Client: Which surface of the target, urease subunit gamma, does this nanobody cover?

The target sequence is: MTPTELDRLTIFTAAELARRRRARGWKLTHPEALAIICDEMHEAARGGAPYEEVVRVGQSILTADDVLDGVPELVATVKIECLFGDGMRILHVEGPIGPGRSGPTSKGERDEAR

The starting binder is: QVQLVESGGGLVQAGGSLRLSCAASGLTSSFLAMAWFRRAPGKEREFVAAIFQSGRTTYYADSVKGRFTISRDHAKNTVSLQMNSLRPEDTAVYYCAAALYWRAGRPYDSESYDYWGQGTRVTVSA

Predicted complex (target, then binder):
């Protein structure tokens, strides 16, 4: 097993523990949030999604409502290696943990200007 | 020509259970995400549950959390919704949705999904 394969299994295992804690309603710590984000990005890339879509997946998994205070700032930029069809690439994900659902979205307003 | 076909709807008494299934045909590449939405009579479509490609990261509307469980079977390209402790308020047409391409948005946003089924009706009697 290569070091990269060992890292992948470590991230998978950490993500599984984090998911159990999230299902309990617990706010996630920095390592727990990172593990879930990375695990989903690994799976998307391995499943054939292109680079830009994998980055968007990483930005769609968690919000500030899912994590402890301060975690979004700790996970401000994430570098992660993913396996694509043409080899391993390092992804740079900015701001993977977006704002919570409070504020404008809590009004139920729809964007009809599309 | 991707098609999503829901099944498992029907009439059930309050407190009962149903299991919905959604099968994809026409294209069997991995969907990045699959979800269930519902539309009750006289109401707008609302999010119920979603599951990402790994089959392990899930999302639930607050109104169904703890009662509904979403799961997927990658080998069959299916998603299921186990609905327990059903209430009359769960009466709706349930729609399966899937994303082959992830453009932007959240799993609970209907705009994130490219493919939609025709719906299956669930009626929960008091």
């Amino acid at each position: 097993m290569t070091p990269t394969e060992l890292d992948r299994l470590t991230i998978f295992t950490a993500a599984e523990l984090a998911r159990r804690r999230r299902a309990r309603g617990w706010k996630l710590t920095h390592p727990e949030a990172l593990a879930i984000i990375c695990d989903e990005m690994h799976e998307a890339a391995r499943g054939g999604a292109p680079y830009e879509e994998v980055v968007r997946v990483g930005q769609s998994i968690l919000t500030a409502d899912d994590v402890l205070d301060g975690v979004p700032e700790l996970v401000a930029t994430v570098k992660i290696e993913c396996l694509f069809g043409d080899g391993m690439r390092i992804l740079h994900v900015e701001g993977p943990i977006g704002p919570g659902r409070s504020g404008p979205t809590s009004k139920g307003e729809r964007d009809e200007a599309r | 020509q991707v098609q999503l076909v829901e099944s498992g709807g029907g009439l059930v008494q309050a407190g009962g259970s149903l299991r919905l299934s959604c099968a994809a045909s026409g294209l069997t590449s991995s969907f990045l995400a699959m979800a269930w939405f519902r539309r009750a009579p006289g109401k707008e479509r609302e999010f119920v549950a979603a599951i990402f490609q790994s089959g392990r990261t899930t999302y639930y509307a607050d109104s169904v959390k703890g009662r509904f469980t979403i799961s997927r079977d990658h080998a069959k390209n299916t998603v299921s919704l186990q609905m327990n402790s059903l209430r009359p308020e769960d009466t709706a047409v349930y729609y399966c949705a899937a994303a082959l391409y992830w453009r932007a948005g959240r799993p609970y946003d209907s705009e994130s999904y490219d493919y939609w089924g025709q719906g299956t009706r669930v009626t929960v009697s008091a």

Consultant: A largely helical face, rich in acidic side chains. Numbering runs sequentially along each chain, with no antibody scheme. The binder's CDR2 loop lies over target Glu16, Asp39, Glu40 and Glu43 and reaches the hydrophobic Val57 and Ile61, while CDR3 covers the target from Glu53 to Thr63. All structures and outcomes here are computed predictions, untested by experiment.

Client: With the starting binder as parent, does Thr57Arg undermine what it already does well?

Consultant: Yes, severely, in the prediction. Binder Thr57 hydrogen-bonds to target Arg19 and Glu40 and rests against the latter. With arginine, no reliable pose emerges. The long, positive side chain may be crowded there, or repelled by target Arg19.

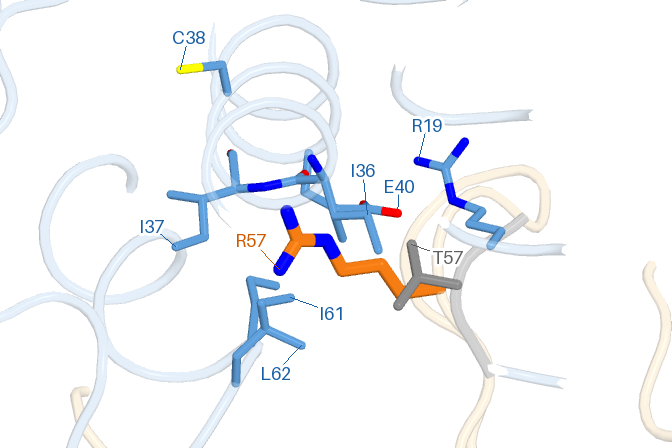
Thr57Arg laid onto the parent's pose, with the old side chain gray, the new one orange, and target residues including Arg19, Glu40 and Ile61 blue. Here and below, any dashes link polar atoms that lie close in one sampled model; only those that persist from model to model count as bonds in the text.

Client: If we swap in Thr57Phe and Glu111Asp, does the binder hold on any differently?

Consultant: Yes, its predicted hold is far weaker. Phenylalanine cannot make threonine's side-chain hydrogen bonds, and aspartate shortens a CDR3 residue that touches target Arg114. The pose is uncertain, and this design cannot apportion the blame.

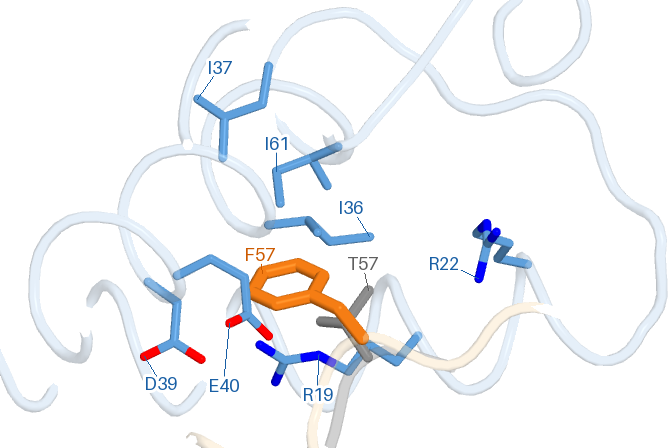
Thr57Phe laid onto the parent's pose, among target Arg19, Arg22 and Glu40.

Client: Does Tyr101Asp make the binder less effective?

Consultant: No, it is predicted to be about equally effective. Binder Tyr101, in CDR3, lies against target Glu53; with aspartate, the pose shifts and the residue meets target Arg56 instead. One contact seems to stand in for the other, and the parent stays.

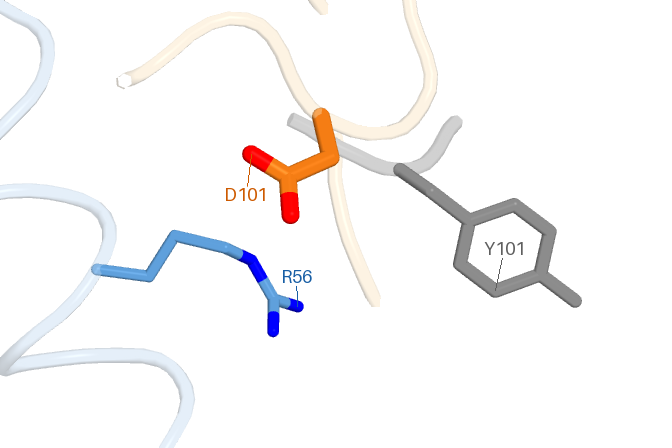
Tyr101Asp beside target Arg56, with the parent laid onto the new pose.

Client: Can you tell me whether Phe52His damages the interface?

Consultant: Yes, predicted binding suffers badly. Binder Phe52, in CDR2, sits against target Glu40, Val57 and Ile61, whereas the histidine design has no dependable placement. A more polar ring probably suits that partly hydrophobic patch poorly.

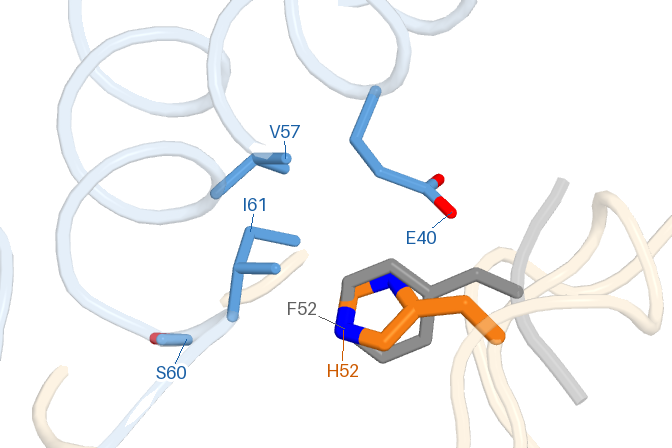
Phe52His with target Glu40, Val57, Ser60 and Ile61.

Client: Would you label Arg56Tyr with Glu111Asp a gain, a loss or neutral?

Consultant: A predicted loss. Binder Arg56 forms salt bridges with target Glu16, Asp39 and Glu43, which neutral tyrosine cannot do. The binder's Glu111 contact with target Arg114 could change too, but the pose is too doubtful to say.

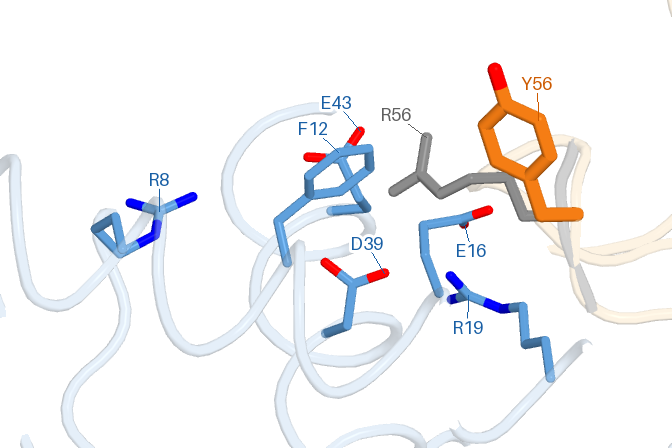
Arg56Tyr with target Phe12, Glu16, Asp39 and Glu43.

Client: How do Phe52Gln and Arg56Asp together change affinity?

Consultant: They are expected to lower it sharply. No trustworthy pose results, so I can only infer why. Glutamine brings a polar group to target Val57 and Ile61, while aspartate faces the target's acidic cluster with a like charge. Either could be costly.

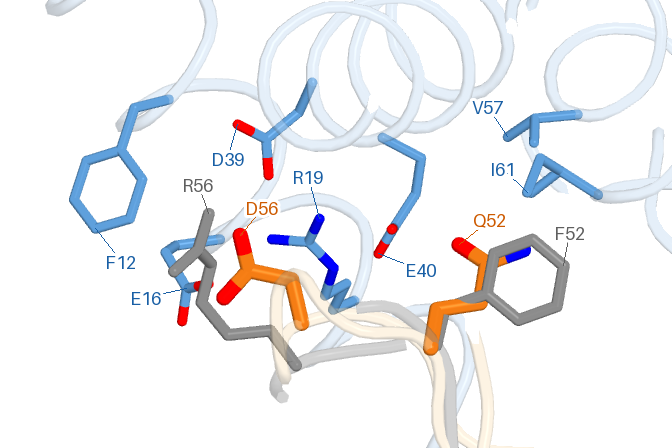
Phe52Gln and Arg56Asp laid onto the parent's pose, near target Glu16, Asp39, Val57 and Ile61.

Client: Do Gln53Lys and Arg106Ile undermine the parent's strengths?

Consultant: Yes, predicted binding is far worse. Binder Gln53 touches target Glu43, and binder Arg106 meets target Thr63 and hydrogen-bonds to the Gln59 backbone. Isoleucine's side chain cannot supply that bond, but without a credible pose neither edit can be singled out.

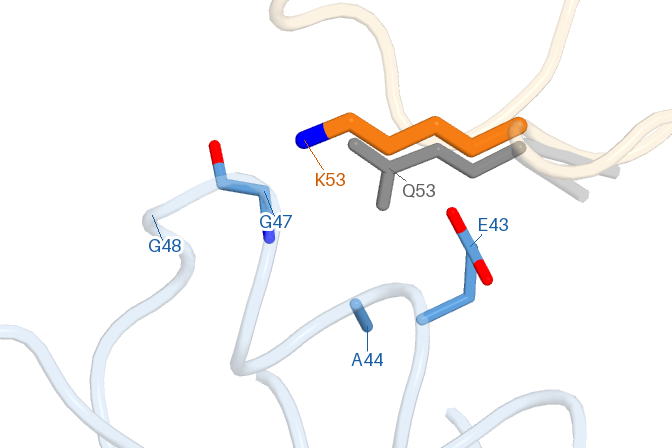
Gln53Lys laid onto the parent's pose, near target Glu43, Ala44 and Gly47.

Client: If we swap in Tyr101Arg and Tyr108Arg, does the hold change?

Consultant: Yes, the binder is predicted to hold on better, and this design becomes the parent. Binder Arg101 keeps tyrosine's contact with target Glu53 and adds a salt bridge to it. Binder Tyr108 leans on the target's own Arg101, so arginine there brings like charges close. The pose also shifts, moving binder Arg106's hydrogen bond from the backbone of target Gln59 to that of Pro99. The salt bridge is a plausible benefit, but neither edit is isolated.

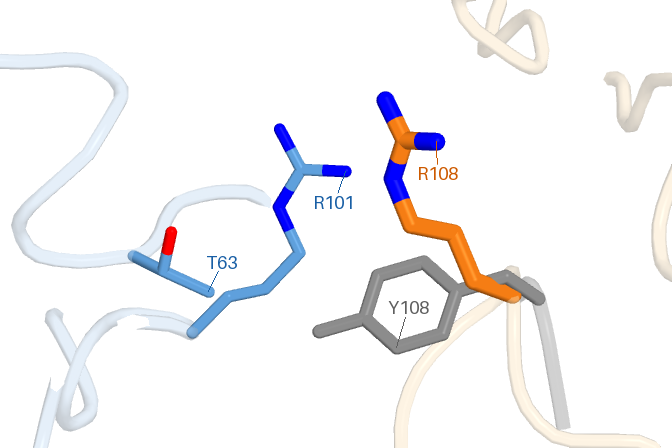
Tyr108Arg with target Thr63 and Arg101.

Client: Do Leu32Phe and Arg56Tyr render this new parent less effective?

Consultant: Yes, far less effective in the prediction. Binder Leu32, in CDR1, only grazes target Ala44, Ala49, Glu53 and Val57. A bulkier ring might crowd them while tyrosine forfeits binder Arg56's salt bridges, though the new arrangement is unresolved.

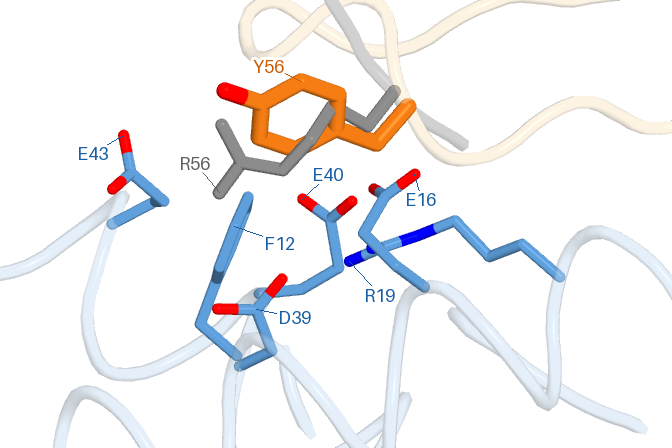
Arg56Tyr with target Glu16, Asp39, Glu40 and Glu43.

Client: Could you say whether Ser54Thr with Thr57Arg damages the interface?

Consultant: Yes, binding is expected to suffer greatly. Binder Ser54 and Thr57 both hydrogen-bond to target Glu40, and enlarging both leaves no convincing pose. Thr57Arg alone is very damaging in the starting binder, so this says little about Ser54Thr.

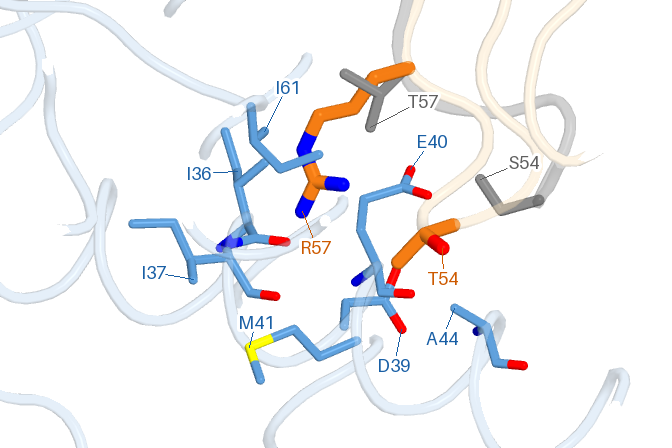
Ser54Thr and Thr57Arg laid onto the parent's pose, near target Ile36, Glu40 and Ala44.

Client: Is Arg56Tyr by itself a gain, a loss or neutral?

Consultant: A loss in predicted binding. Tyrosine still lies against target Phe12 and Arg19 and touches Glu16, but the salt bridges to Glu16, Asp39 and Glu43 disappear. Binder Leu32 settles closer to target Ala44 and Ala49, yet packing apparently cannot replace the matching charge.

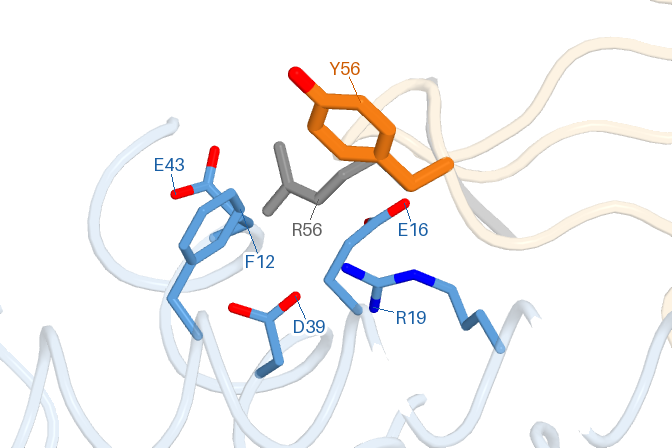
Arg56Tyr with target Phe12, Glu16, Arg19, Asp39 and Glu43.

Client: How does Phe52Leu change affinity?

Consultant: It raises predicted affinity, and the edit joins the parent. Leucine keeps the contacts with target Glu40 and Ile61 but gives up Val57. Binder Trp102 and Gly105 also lose hydrogen bonds to target Ser60, and binder Tyr59 loses contact with target Arg22. These changes do not explain the gain. Perhaps leucine fits more easily while staying hydrophobic, unlike histidine or glutamine.

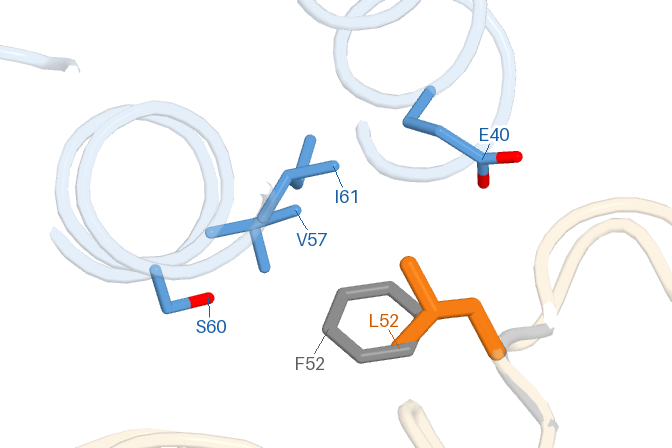
Phe52Leu with target Glu40, Val57, Ser60 and Ile61.

Client: Do Leu32Val and Arg106Ala undermine what this parent does well?

Consultant: Yes, modelled binding falls steeply. Binder Arg106 now rests on target Ser60 and Thr63, and alanine removes most of that side chain. Valine shortens binder Leu32, already only lightly engaged. Lost packing is a reasonable guess, but the pose is unreliable and each edit's share unknown.

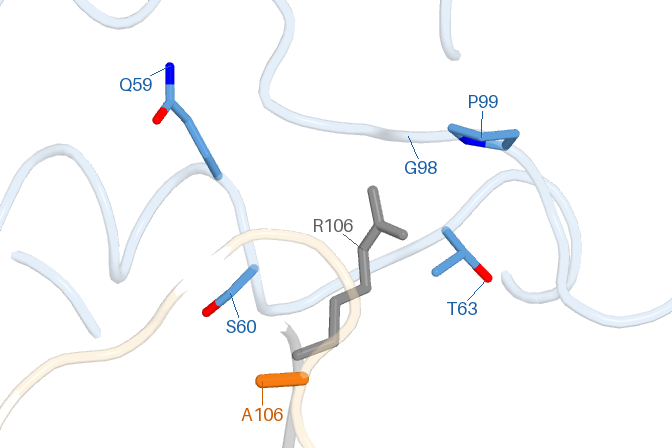
Arg106Ala laid onto the parent's pose, near target Ser60, Thr63 and Pro99.

Client: Does Thr57Asn leave the binder less effective?

Consultant: Yes, it is predicted to be less effective. Asparagine keeps a hydrogen bond to target Glu40 but loses threonine's packing there and its bond to Arg19. Binder Leu52, Arg56 and Thr58 lose contacts with target Ile61, Phe12 and Arg22, respectively. New backbone hydrogen bonds from binder Gln53 and Ser54 to target Glu40, and binder Leu32's closer contact with target Val57, seem not to compensate.

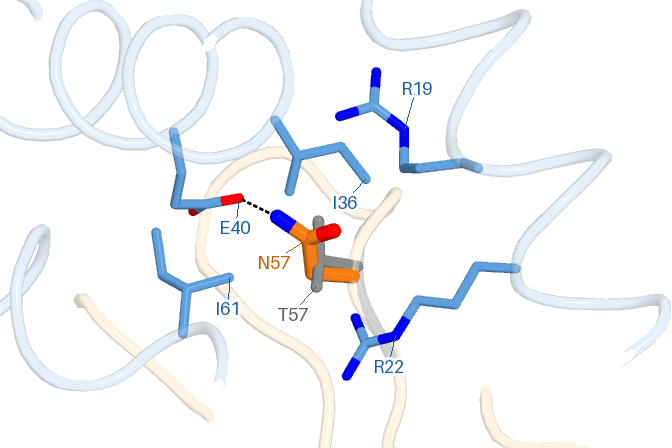
Thr57Asn with target Arg19, Arg22, Glu40 and Ile61.

Client: Can you tell whether Tyr59Gly harms the interface?

Consultant: Yes, computed binding suffers heavily. Binder Tyr59 lies against target Ile61 and hydrogen-bonds to its backbone. Glycine has no side chain for either job and may also loosen CDR2, which could explain why no clear pose emerges.

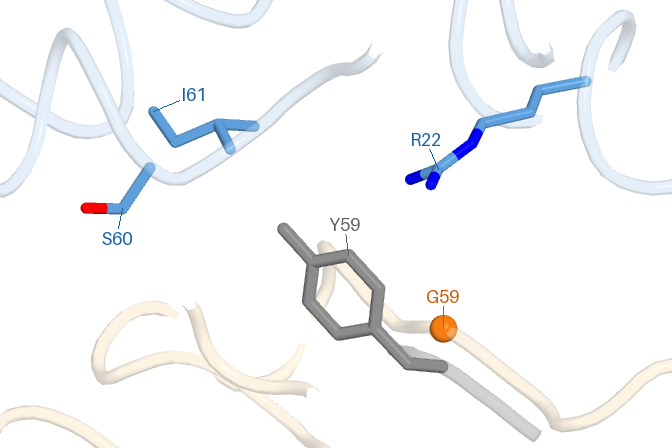
Tyr59Gly with target Arg22, Ser60 and Ile61.

Client: How would you label Ser54Asn: gain, loss or neutral?

Consultant: A large predicted loss. Binder Ser54 hydrogen-bonds to target Glu40 and tucks against Glu43. Asparagine can form hydrogen bonds too, yet the design cannot be placed with confidence, suggesting that space here is tight.

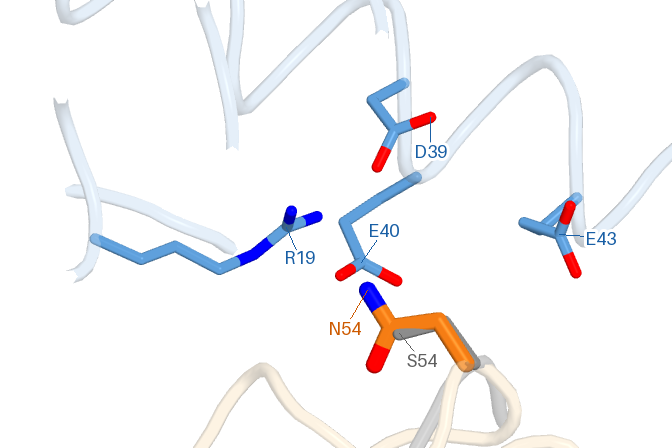
Ser54Asn laid onto the parent's pose, near target Asp39, Glu40 and Glu43.

Client: What does Thr57Trp do to affinity?

Consultant: It is expected to lower it greatly. The small hydroxyl-bearing side chain linking target Arg19 and Glu40 gives way to a double ring, and no dependable pose remains. The ring is probably too big for the site.

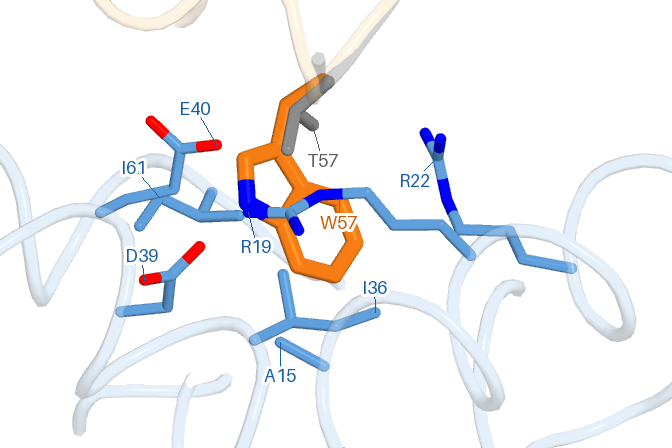
Thr57Trp laid onto the parent's pose, among target Arg19, Ile36 and Glu40.

Client: Does Thr57Phe on its own undermine the parent?

Consultant: Yes, drastically, according to the prediction. Phenylalanine adds bulk, offers no side-chain hydrogen bond to target Arg19 or Glu40, and leaves the pose in doubt. Taken with arginine, tryptophan and the milder loss from asparagine, it suggests that both threonine's size and its hydroxyl matter.

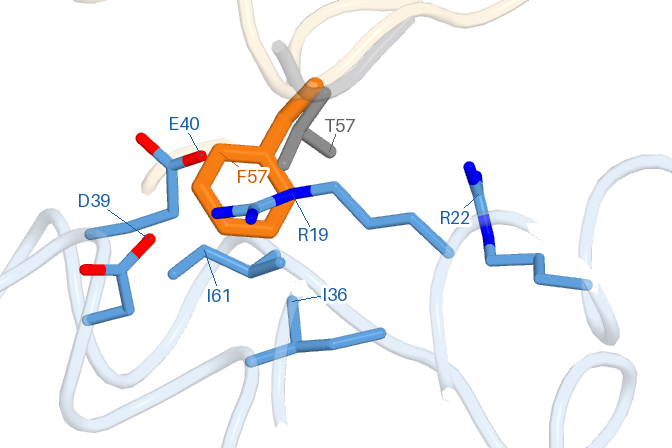
Thr57Phe laid onto the parent's pose, among target Arg19, Glu40 and Ile61.

Client: If we swap in Ser54Arg and Arg56Glu, does the binder hold on differently?

Consultant: Yes, its modelled hold is much weaker. Arginine replaces the small serine beside target Glu40, and glutamate reverses the charge facing target Glu16, Asp39 and Glu43. Crowding and repulsion are both plausible, though there is no reliable pose to show either.

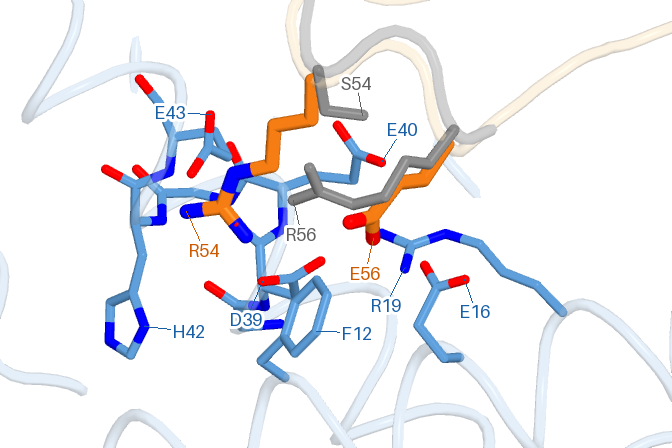
Ser54Arg and Arg56Glu laid onto the parent's pose, near target Glu16, Asp39, Glu40 and Glu43.

Client: Which design comes out best overall?

Consultant: The one carrying Phe52Leu, Tyr101Arg and Tyr108Arg. It is predicted to bind far better than the start, with moderate confidence in its interface.

Its sequence is: QVQLVESGGGLVQAGGSLRLSCAASGLTSSFLAMAWFRRAPGKEREFVAAILQSGRTTYYADSVKGRFTISRDHAKNTVSLQMNSLRPEDTAVYYCAAALRWRAGRPRDSESYDYWGQGTRVTVSA

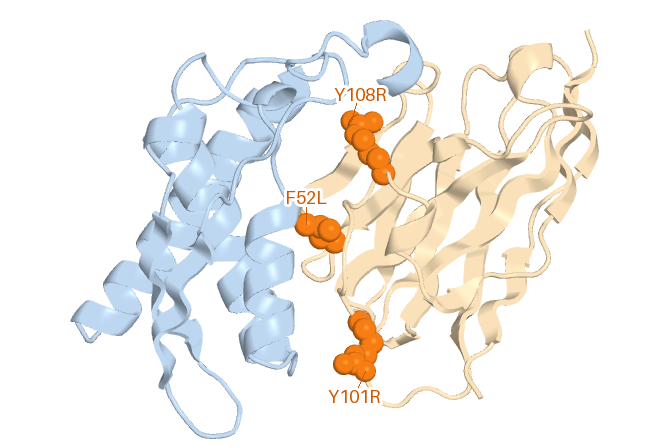
The whole final complex, with the target pale blue, the binder pale orange, and the side chains changed by Phe52Leu, Tyr101Arg and Tyr108Arg as orange spheres.

Client: So what does this target want from a binder?

Consultant: The predictions favor a closely fitted CDR2. That means small hydroxyl side chains at binder Ser54 and Thr57 for target Glu40, with the threonine also reaching Arg19, and a positive binder Arg56 for target Glu16, Asp39 and Glu43. Against target Ile61, they favor binder Tyr59 and a hydrophobic residue at position 52, where leucine does better than phenylalanine.

In CDR3, they favor arginines at 101 and 108 as a pair, the former bridging to target Glu53, although position 101 also tolerates aspartate. Binder Trp102 and Arg106 cover the area around target Ser60, but the first is never edited and the second only alongside other edits, so their importance is less certain.

They argue against bulk at binder positions 54 and 57, polar residues at 52, a neutral or negative residue at 56, and removing the side chain at 59.